# Nanobody design against a helix-hairpin-helix domain-containing protein

Target, from a Gammaproteobacteria bacterium: MKLISQSAVLATFLFSATLNASPVNINTASASDIAKSLSGIGMSKAQQVVKYRQKNGNFQNAADIVLVKGIGSSTYEKNKADILIK

Starting nanobody, numbered sequentially along the chain: QVQLVESGGGVVQPGRSLRLSCAASGSLDGLIKIGWYRQAPGKQRELVASIIVELSSINYADSVKGRFTISRDNSKNTMYLQMNSLKPEDTAVYYCYATLRDAALGPDSDPILYWGQGTQVTVSS

Here is the predicted structure of the unmutated complex.
């Protein structure tokens, strides 16, 4: 059906367009902003990101987010384009 | 449980090279990150180079990019830091470090950080 094809195309383009939003800086952003910006990172995990940087200092590498409790390599990989440290 | 032993430090002239080694003993189950920090007199400890193991993600401090190379030999549980074109500002105690999690708990456990004793690198005329 043409309507189903057009809806699928629009959904695909909307995903692509939403990836044009500004990424989040994990050294400065609030837990709320981190949770809104990163997939698979809800408020609880975002609070752990903020707690980690308060205890250990700013992240020196975006991949270091995997050191945060509850965040592993697969979550990093799906978000890596959106994780900024500067 | 994990012990880290550095070697290869010494006194060298500017422009010369050194290779640091870090041998790990004990269980490396749950290894997340391995790397090098350095501390110069009167300064805070700073990251030099690191590897996030599962991601094969390597990071360098801007001050050492293009001069230093971190590498790893899994068969020997040894990490290396090749330091080329050394400058006086590279003078510091170099520490290797490793971060592990409990393998059974995975991401839900807090990581544990292990440090070596440090090896002195002095770059002087």
């Amino acid at each position: 059906m043409k309507l189903i094809s057009q809806s699928a195309v629009l959904a695909t383009f909307l995903f692509s367009a939403t990836l044009n939003a500004s990424p989040v800086n994990i050294n400065t952003a609030s837990a709320s902003d981190i949770a809104k910006s990163l997939s698979g990172i809800g408020m609880s995990k975002a609070q752990q990101v903020v707690k980690y940087r308060q205890k250990n200092g700013n992240f020196q590498n975006a991949a270091d987010i995997v050191l945060v409790k509850g965040i592993g390599s697969s979550t990093y990989e799906k978000n890596k384009a959106d994780i900024l440290i500067k | 449980q994990v012990q880290l032993v550095e070697s290869g430090g010494g006194v060298v002239q500017p422009g010369r090279s050194l290779r640091l080694s870090c041998a790990a003993s004990g269980s490396l189950d749950g290894l997340i990150k391995i790397g090098w920090y350095r501390q110069a007199p009167g300064k805070q400890r700073e990251l030099v180079a690191s590897i996030i193991v599962e991601l094969s993600s390597i990071n360098y401090a801007d001050s050492v990019k293009g001069r230093f190379t971190i590498s790893r030999d899994n068969s020997k549980n040894t990490m290396y830091l090749q330091m080329n074109s050394l400058k006086p500002e590279d003078t510091a105690v170099y520490y290797c470090y490793a971060t592990l999690r409990d393998a059974a708990l995975g991401p839900d456990s807090d990581p544990i950080l292990y440090w070596g004793q440090g090896t002195q690198v002095t770059v002087s005329s």

All structures here are computer models, and every binding outcome is a prediction drawn from them.

## Trial 1

How does the binder's CDR2 respond to I52F?

Result: The variant scores below the running best, the starting design. I52 rests against target A63 and V66. Phenylalanine keeps both and adds D64, while binder P111 gains contact with target L67 and binder K33 loses it. The rigid ring may disturb the neighboring packing.

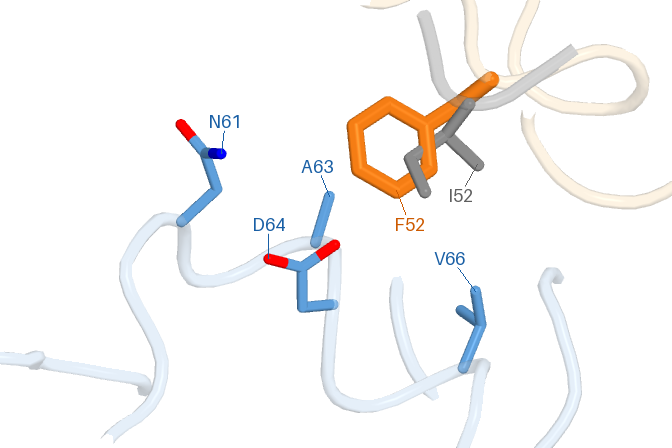
I52F near target N61, A63, D64 and V66, with the old side chain gray, the new one orange and target residues blue. Throughout, dashed lines are the polar contacts of just the one model drawn; the text counts only contacts that most of the models share.

## Trial 2

What does L55H do in CDR2?

Result: It scores far below the running best. Leucine lies against S73, Y76 and E77 on a target helix, and with histidine no reliable binding arrangement emerges. A polar ring is probably a poor substitute for a nonpolar chain here.

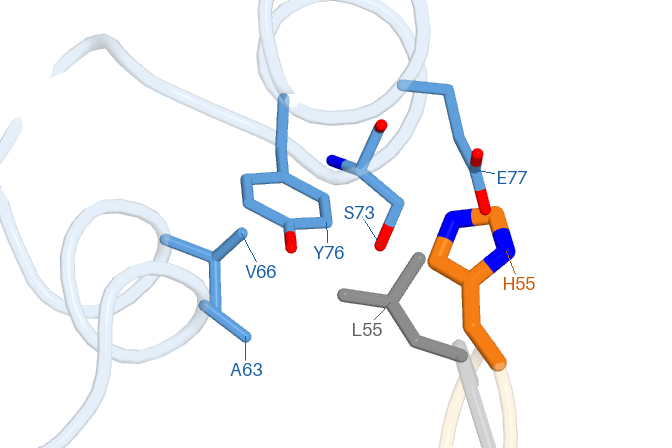
L55H, overlaid on the earlier design's pose, near target S73, Y76 and E77.

## Trial 3

What follows from D108Q in CDR3?

Result: It scores level with the running best. Both side chains only graze target K69 and G70, so the lost negative charge seems to matter little.

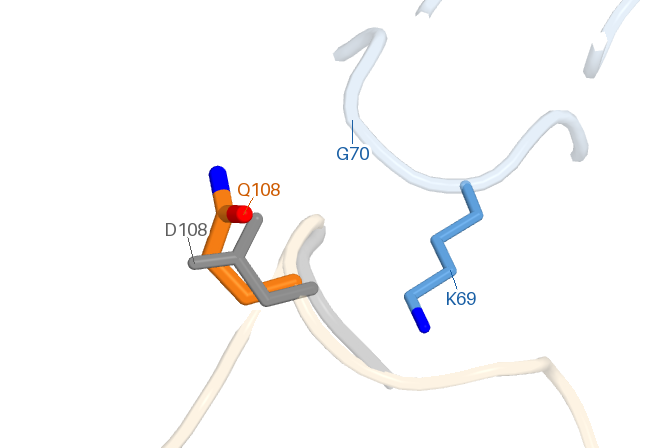
D108Q beside target K69 and G70.

## Trial 4

How does I32Y fare in CDR1?

Result: This mutation scores far below the running best. I32 makes a hydrophobic contact with target L67, whereas the tyrosine variant cannot be placed with confidence. The larger ring may not fit.

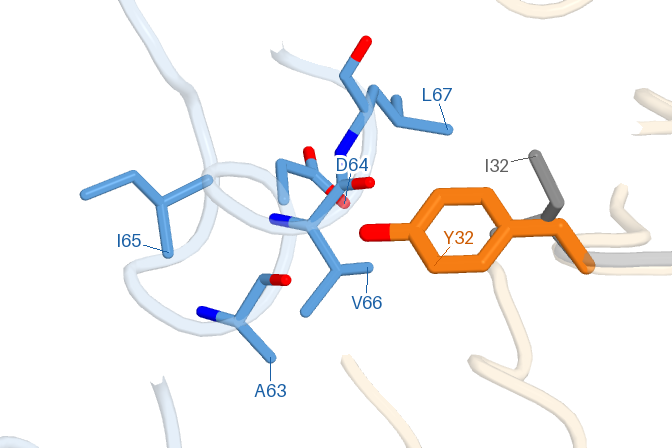
I32Y, superimposed on the earlier design's pose, near target D64, V66 and L67.

## Trial 5

What is the effect of R101V in CDR3?

Result: The design scores far below the running best. Arginine hydrogen-bonds to the backbone of target V66, L67 and V68 and lies against L67. Valine has neither the reach nor the side-chain donors for those bonds, which likely explains why no dependable complex is predicted.

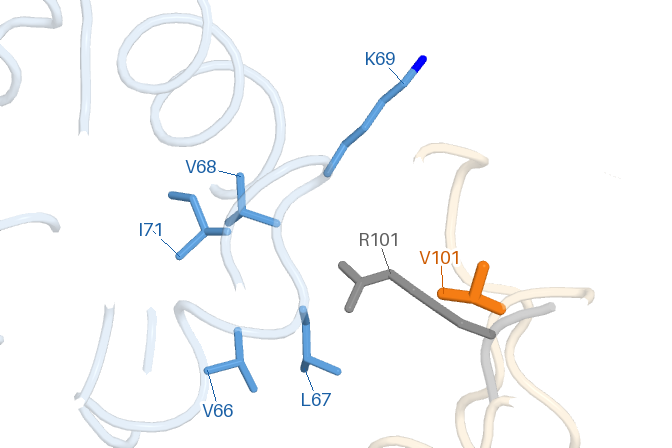
R101V near target V66, L67 and V68.

## Trial 6

How does CDR3 take P107V?

Result: P107V scores above the running best and is carried forward. Like proline, valine sits against target G70 and keeps a backbone-to-backbone hydrogen bond with it. Binder P111 now also meets target L67. Removing proline's constraint may let the loop settle more closely.

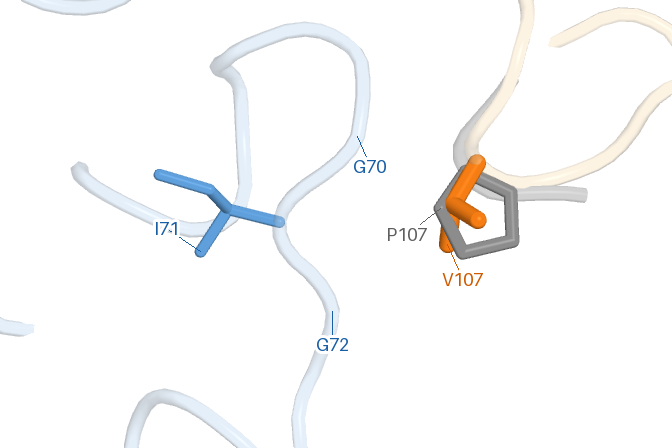
P107V beside target G70, I71 and G72.

## Trial 7

What happens with S57I in CDR2?

Result: It scores above the running best and joins P107V. Serine only brushes target N61 and A63, while isoleucine nestles against A63 and Y76. The larger, nonpolar side chain probably covers hydrophobic surface that serine leaves open.

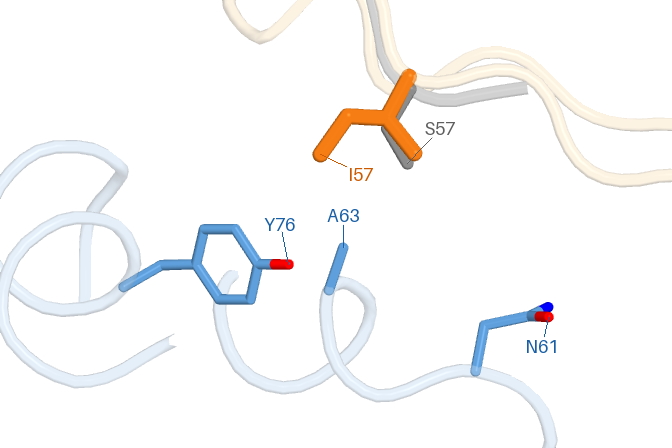
S57I near target N61, A63 and Y76.

## Trial 8

Where does S109W in CDR3 leave the design?

Result: It scores below the running best. Tryptophan, like serine, makes only glancing contact with target K69. The added bulk finds no new partner, and the contacts do not explain the drop.

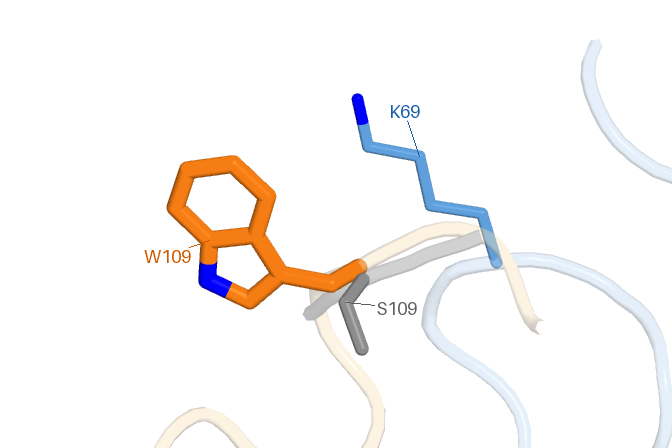
S109W beside target K69.

## Trial 9

How does D110E in CDR3 compare?

Result: It scores about even with the running best, which stays in place. Aspartate rests on target K69, while the longer glutamate keeps the charge but only skims that residue. Close packing here appears dispensable.

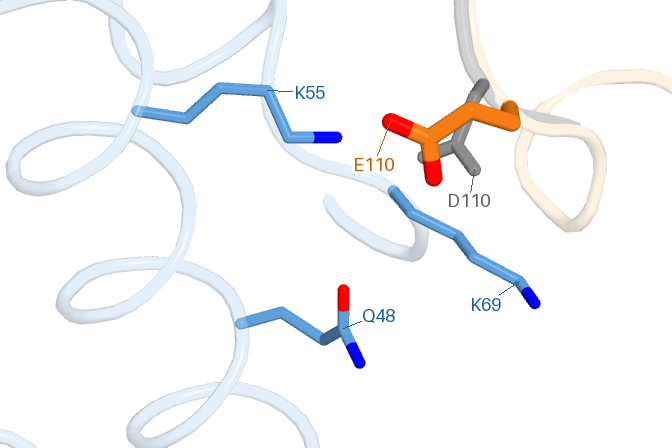
D110E with target Q48, K55 and K69.

## Trial 10

What comes of D108R in CDR3?

Result: The variant scores on a par with the running best. Either residue has only marginal contact with target K69. Reversing the charge makes little difference, suggesting that attraction to this lysine contributes little from position 108.

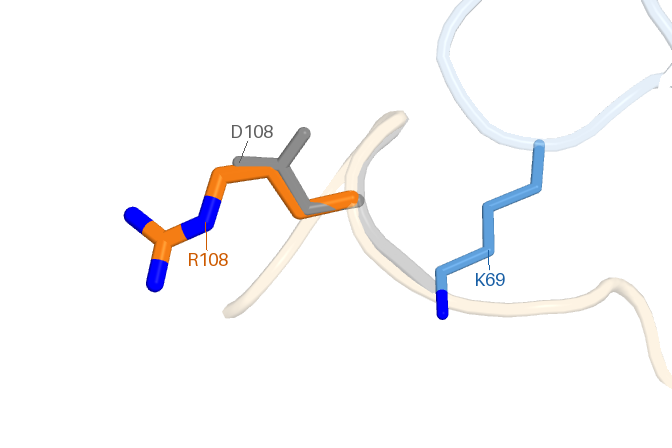
D108R beside target K69.

## Trial 11

What does T99Y do in CDR3?

Result: The mutation scores above the running best and is kept alongside P107V and S57I. Threonine and tyrosine both lie against target L67. The broad ring may cover the leucine more fully, though no new partner appears to account for the gain.

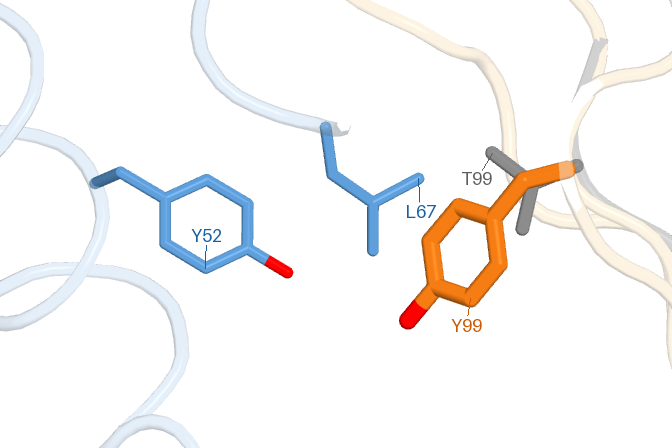
T99Y near the target's Y52 and L67.

## Trial 12

How does CDR2 respond to L55M?

Result: L55M scores level with the running best and is not adopted. Methionine retains leucine's contacts with target S73, Y76 and E77, and binder I52 regains contact with target A63. Together with L55H, this suggests a preference for a nonpolar, aliphatic side chain.

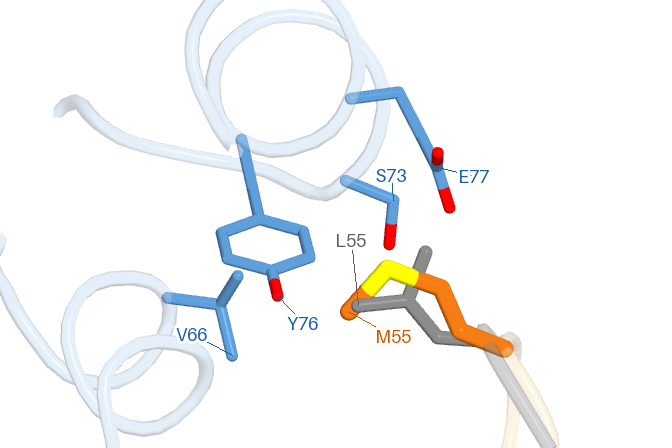
L55M near target S73, Y76 and E77.

## Trial 13

What is the effect of K33Y in CDR1?

Result: It scores far below the running best. Lysine forms a salt bridge with target D64 and leans on L67. Tyrosine touches both but offers D64 only an uncharged hydrogen bond. Target A63 trades binder I57 for I52, and binder R101 gains a hydrogen bond to the backbone of target I71. The lost charge pairing is the likeliest cause of the fall.

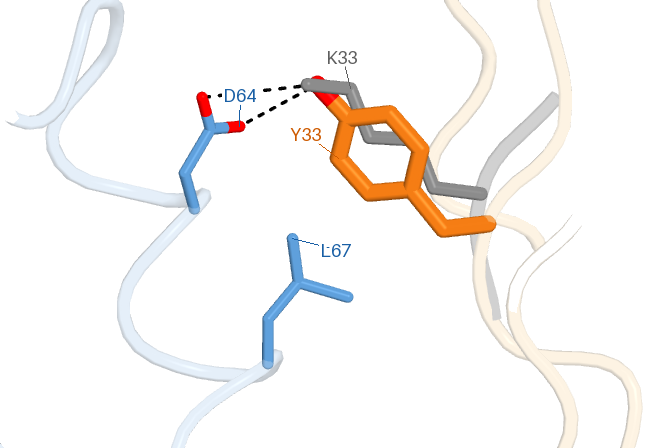
K33Y beside target D64 and L67.

## Trial 14

How does D108E fare in CDR3?

Result: It scores about the same as the running best, which is retained. Aspartate grazes target K69, and glutamate grazes K69 and G70. With neutral, positive and negative replacements all alike, this position looks peripheral.

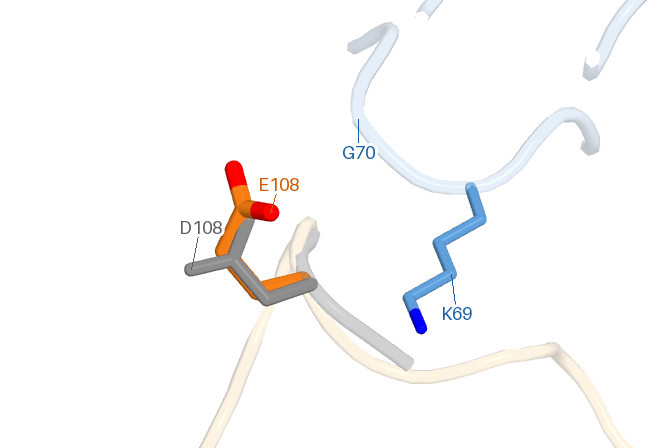
D108E beside target K69 and G70.

## Trial 15

What follows from I52R in CDR2?

Result: The design scores far below the running best. Isoleucine sits on target V66, and the arginine variant yields no trustworthy pose. A long, charged side chain is probably hard to accommodate against this hydrophobic spot, even with target D64 nearby.

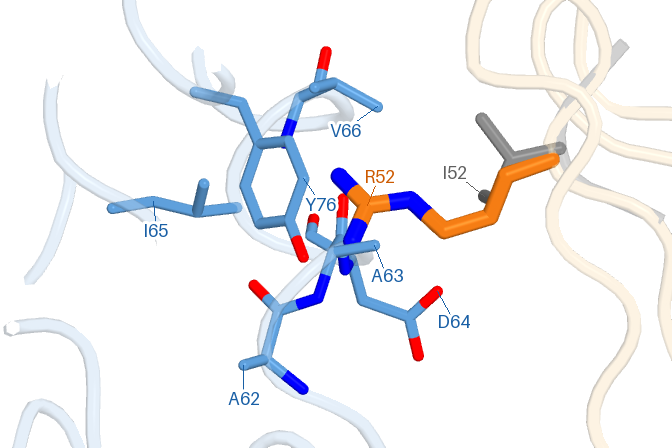
I52R, overlaid on the earlier design's pose, near target A63, D64 and V66.

## Trial 16

What happens with I52Y in CDR2?

Result: It scores even with the running best and is not kept. Tyrosine gives up isoleucine's contact with target V66, lies against A63 and D64, and hydrogen-bonds to N61 and D64. Binder N59 gains a hydrogen bond to target N61, while binder I57 loses target A63. The polar bonds may offset a ring's packing cost as phenylalanine's contacts cannot, although I52F is made in an earlier design.

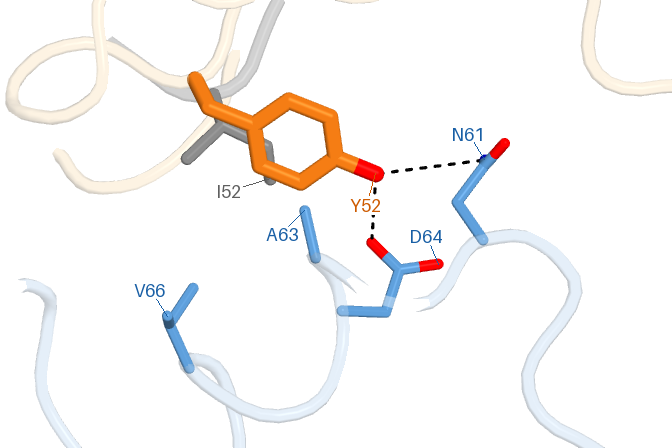
I52Y near target N61, A63, D64 and V66.

## Trial 17

How does N59Q in CDR2 compare?

Result: N59Q scores on a par with the running best, which stands. Both amides rest against target N61. As with K33Y, target A63 exchanges binder I57 for I52, and binder R101 bonds to the backbone of target I71. These shifts bring no clear net benefit.

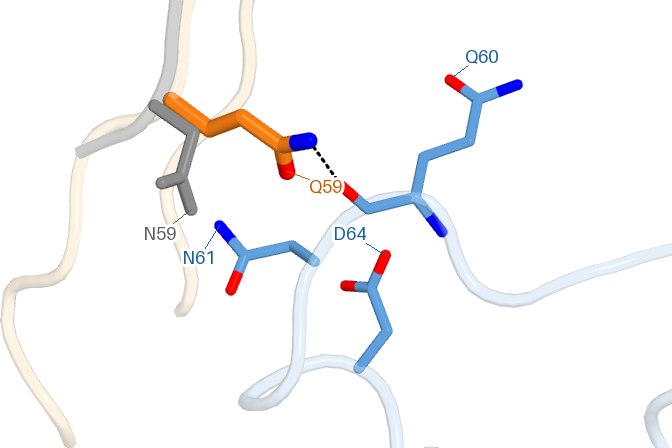
N59Q near target Q60, N61 and D64.

## The final design

The overall best carries S57I/T99Y/P107V and scores far above the starting design, with a confidently predicted interface.

Final sequence: QVQLVESGGGVVQPGRSLRLSCAASGSLDGLIKIGWYRQAPGKQRELVASIIVELSIINYADSVKGRFTISRDNSKNTMYLQMNSLKPEDTAVYYCYAYLRDAALGVDSDPILYWGQGTQVTVSS

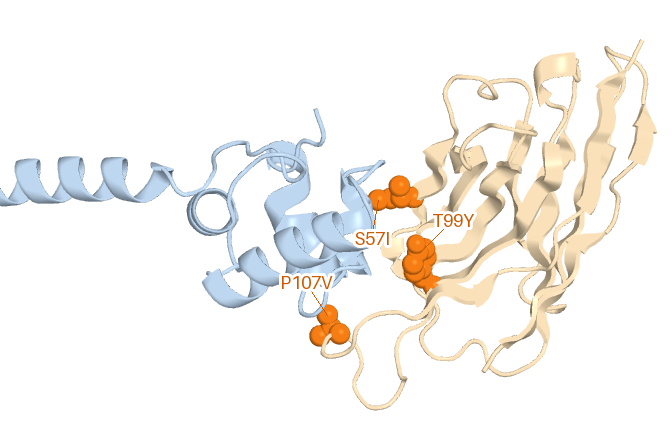
The whole final complex, with the target pale blue, the binder pale orange and side chains that differ from the start as orange spheres.

## What this target wants from a binder

The predictions favor nonpolar cover for target L67, supplied by binder I32, Y99 and P111. Tyrosine helps at 99 but is best avoided at 32. Beside this patch, they favor two polar anchors: binder K33, salt-bridged to target D64, and binder R101, hydrogen-bonded to the backbone of target V66 and V68. The one replacement tried at each is very costly.

In CDR2, the predictions favor aliphatic side chains: I52 on target V66, I57 on target A63 and Y76, and leucine or methionine at 55 along target S73, Y76 and E77. Position 52 tolerates tyrosine, but phenylalanine and especially arginine are disfavored there, as is histidine at 55. Either amide serves at 59. Binder E54 hydrogen-bonds to target S73, though its importance is untested.

In CDR3, valine is preferred to proline at 107, with the backbone hydrogen bond to target G70 preserved. Near target K69, the mutations tried at binder positions 108 and 110 offer no predicted gain, and tryptophan at 109 is one to avoid.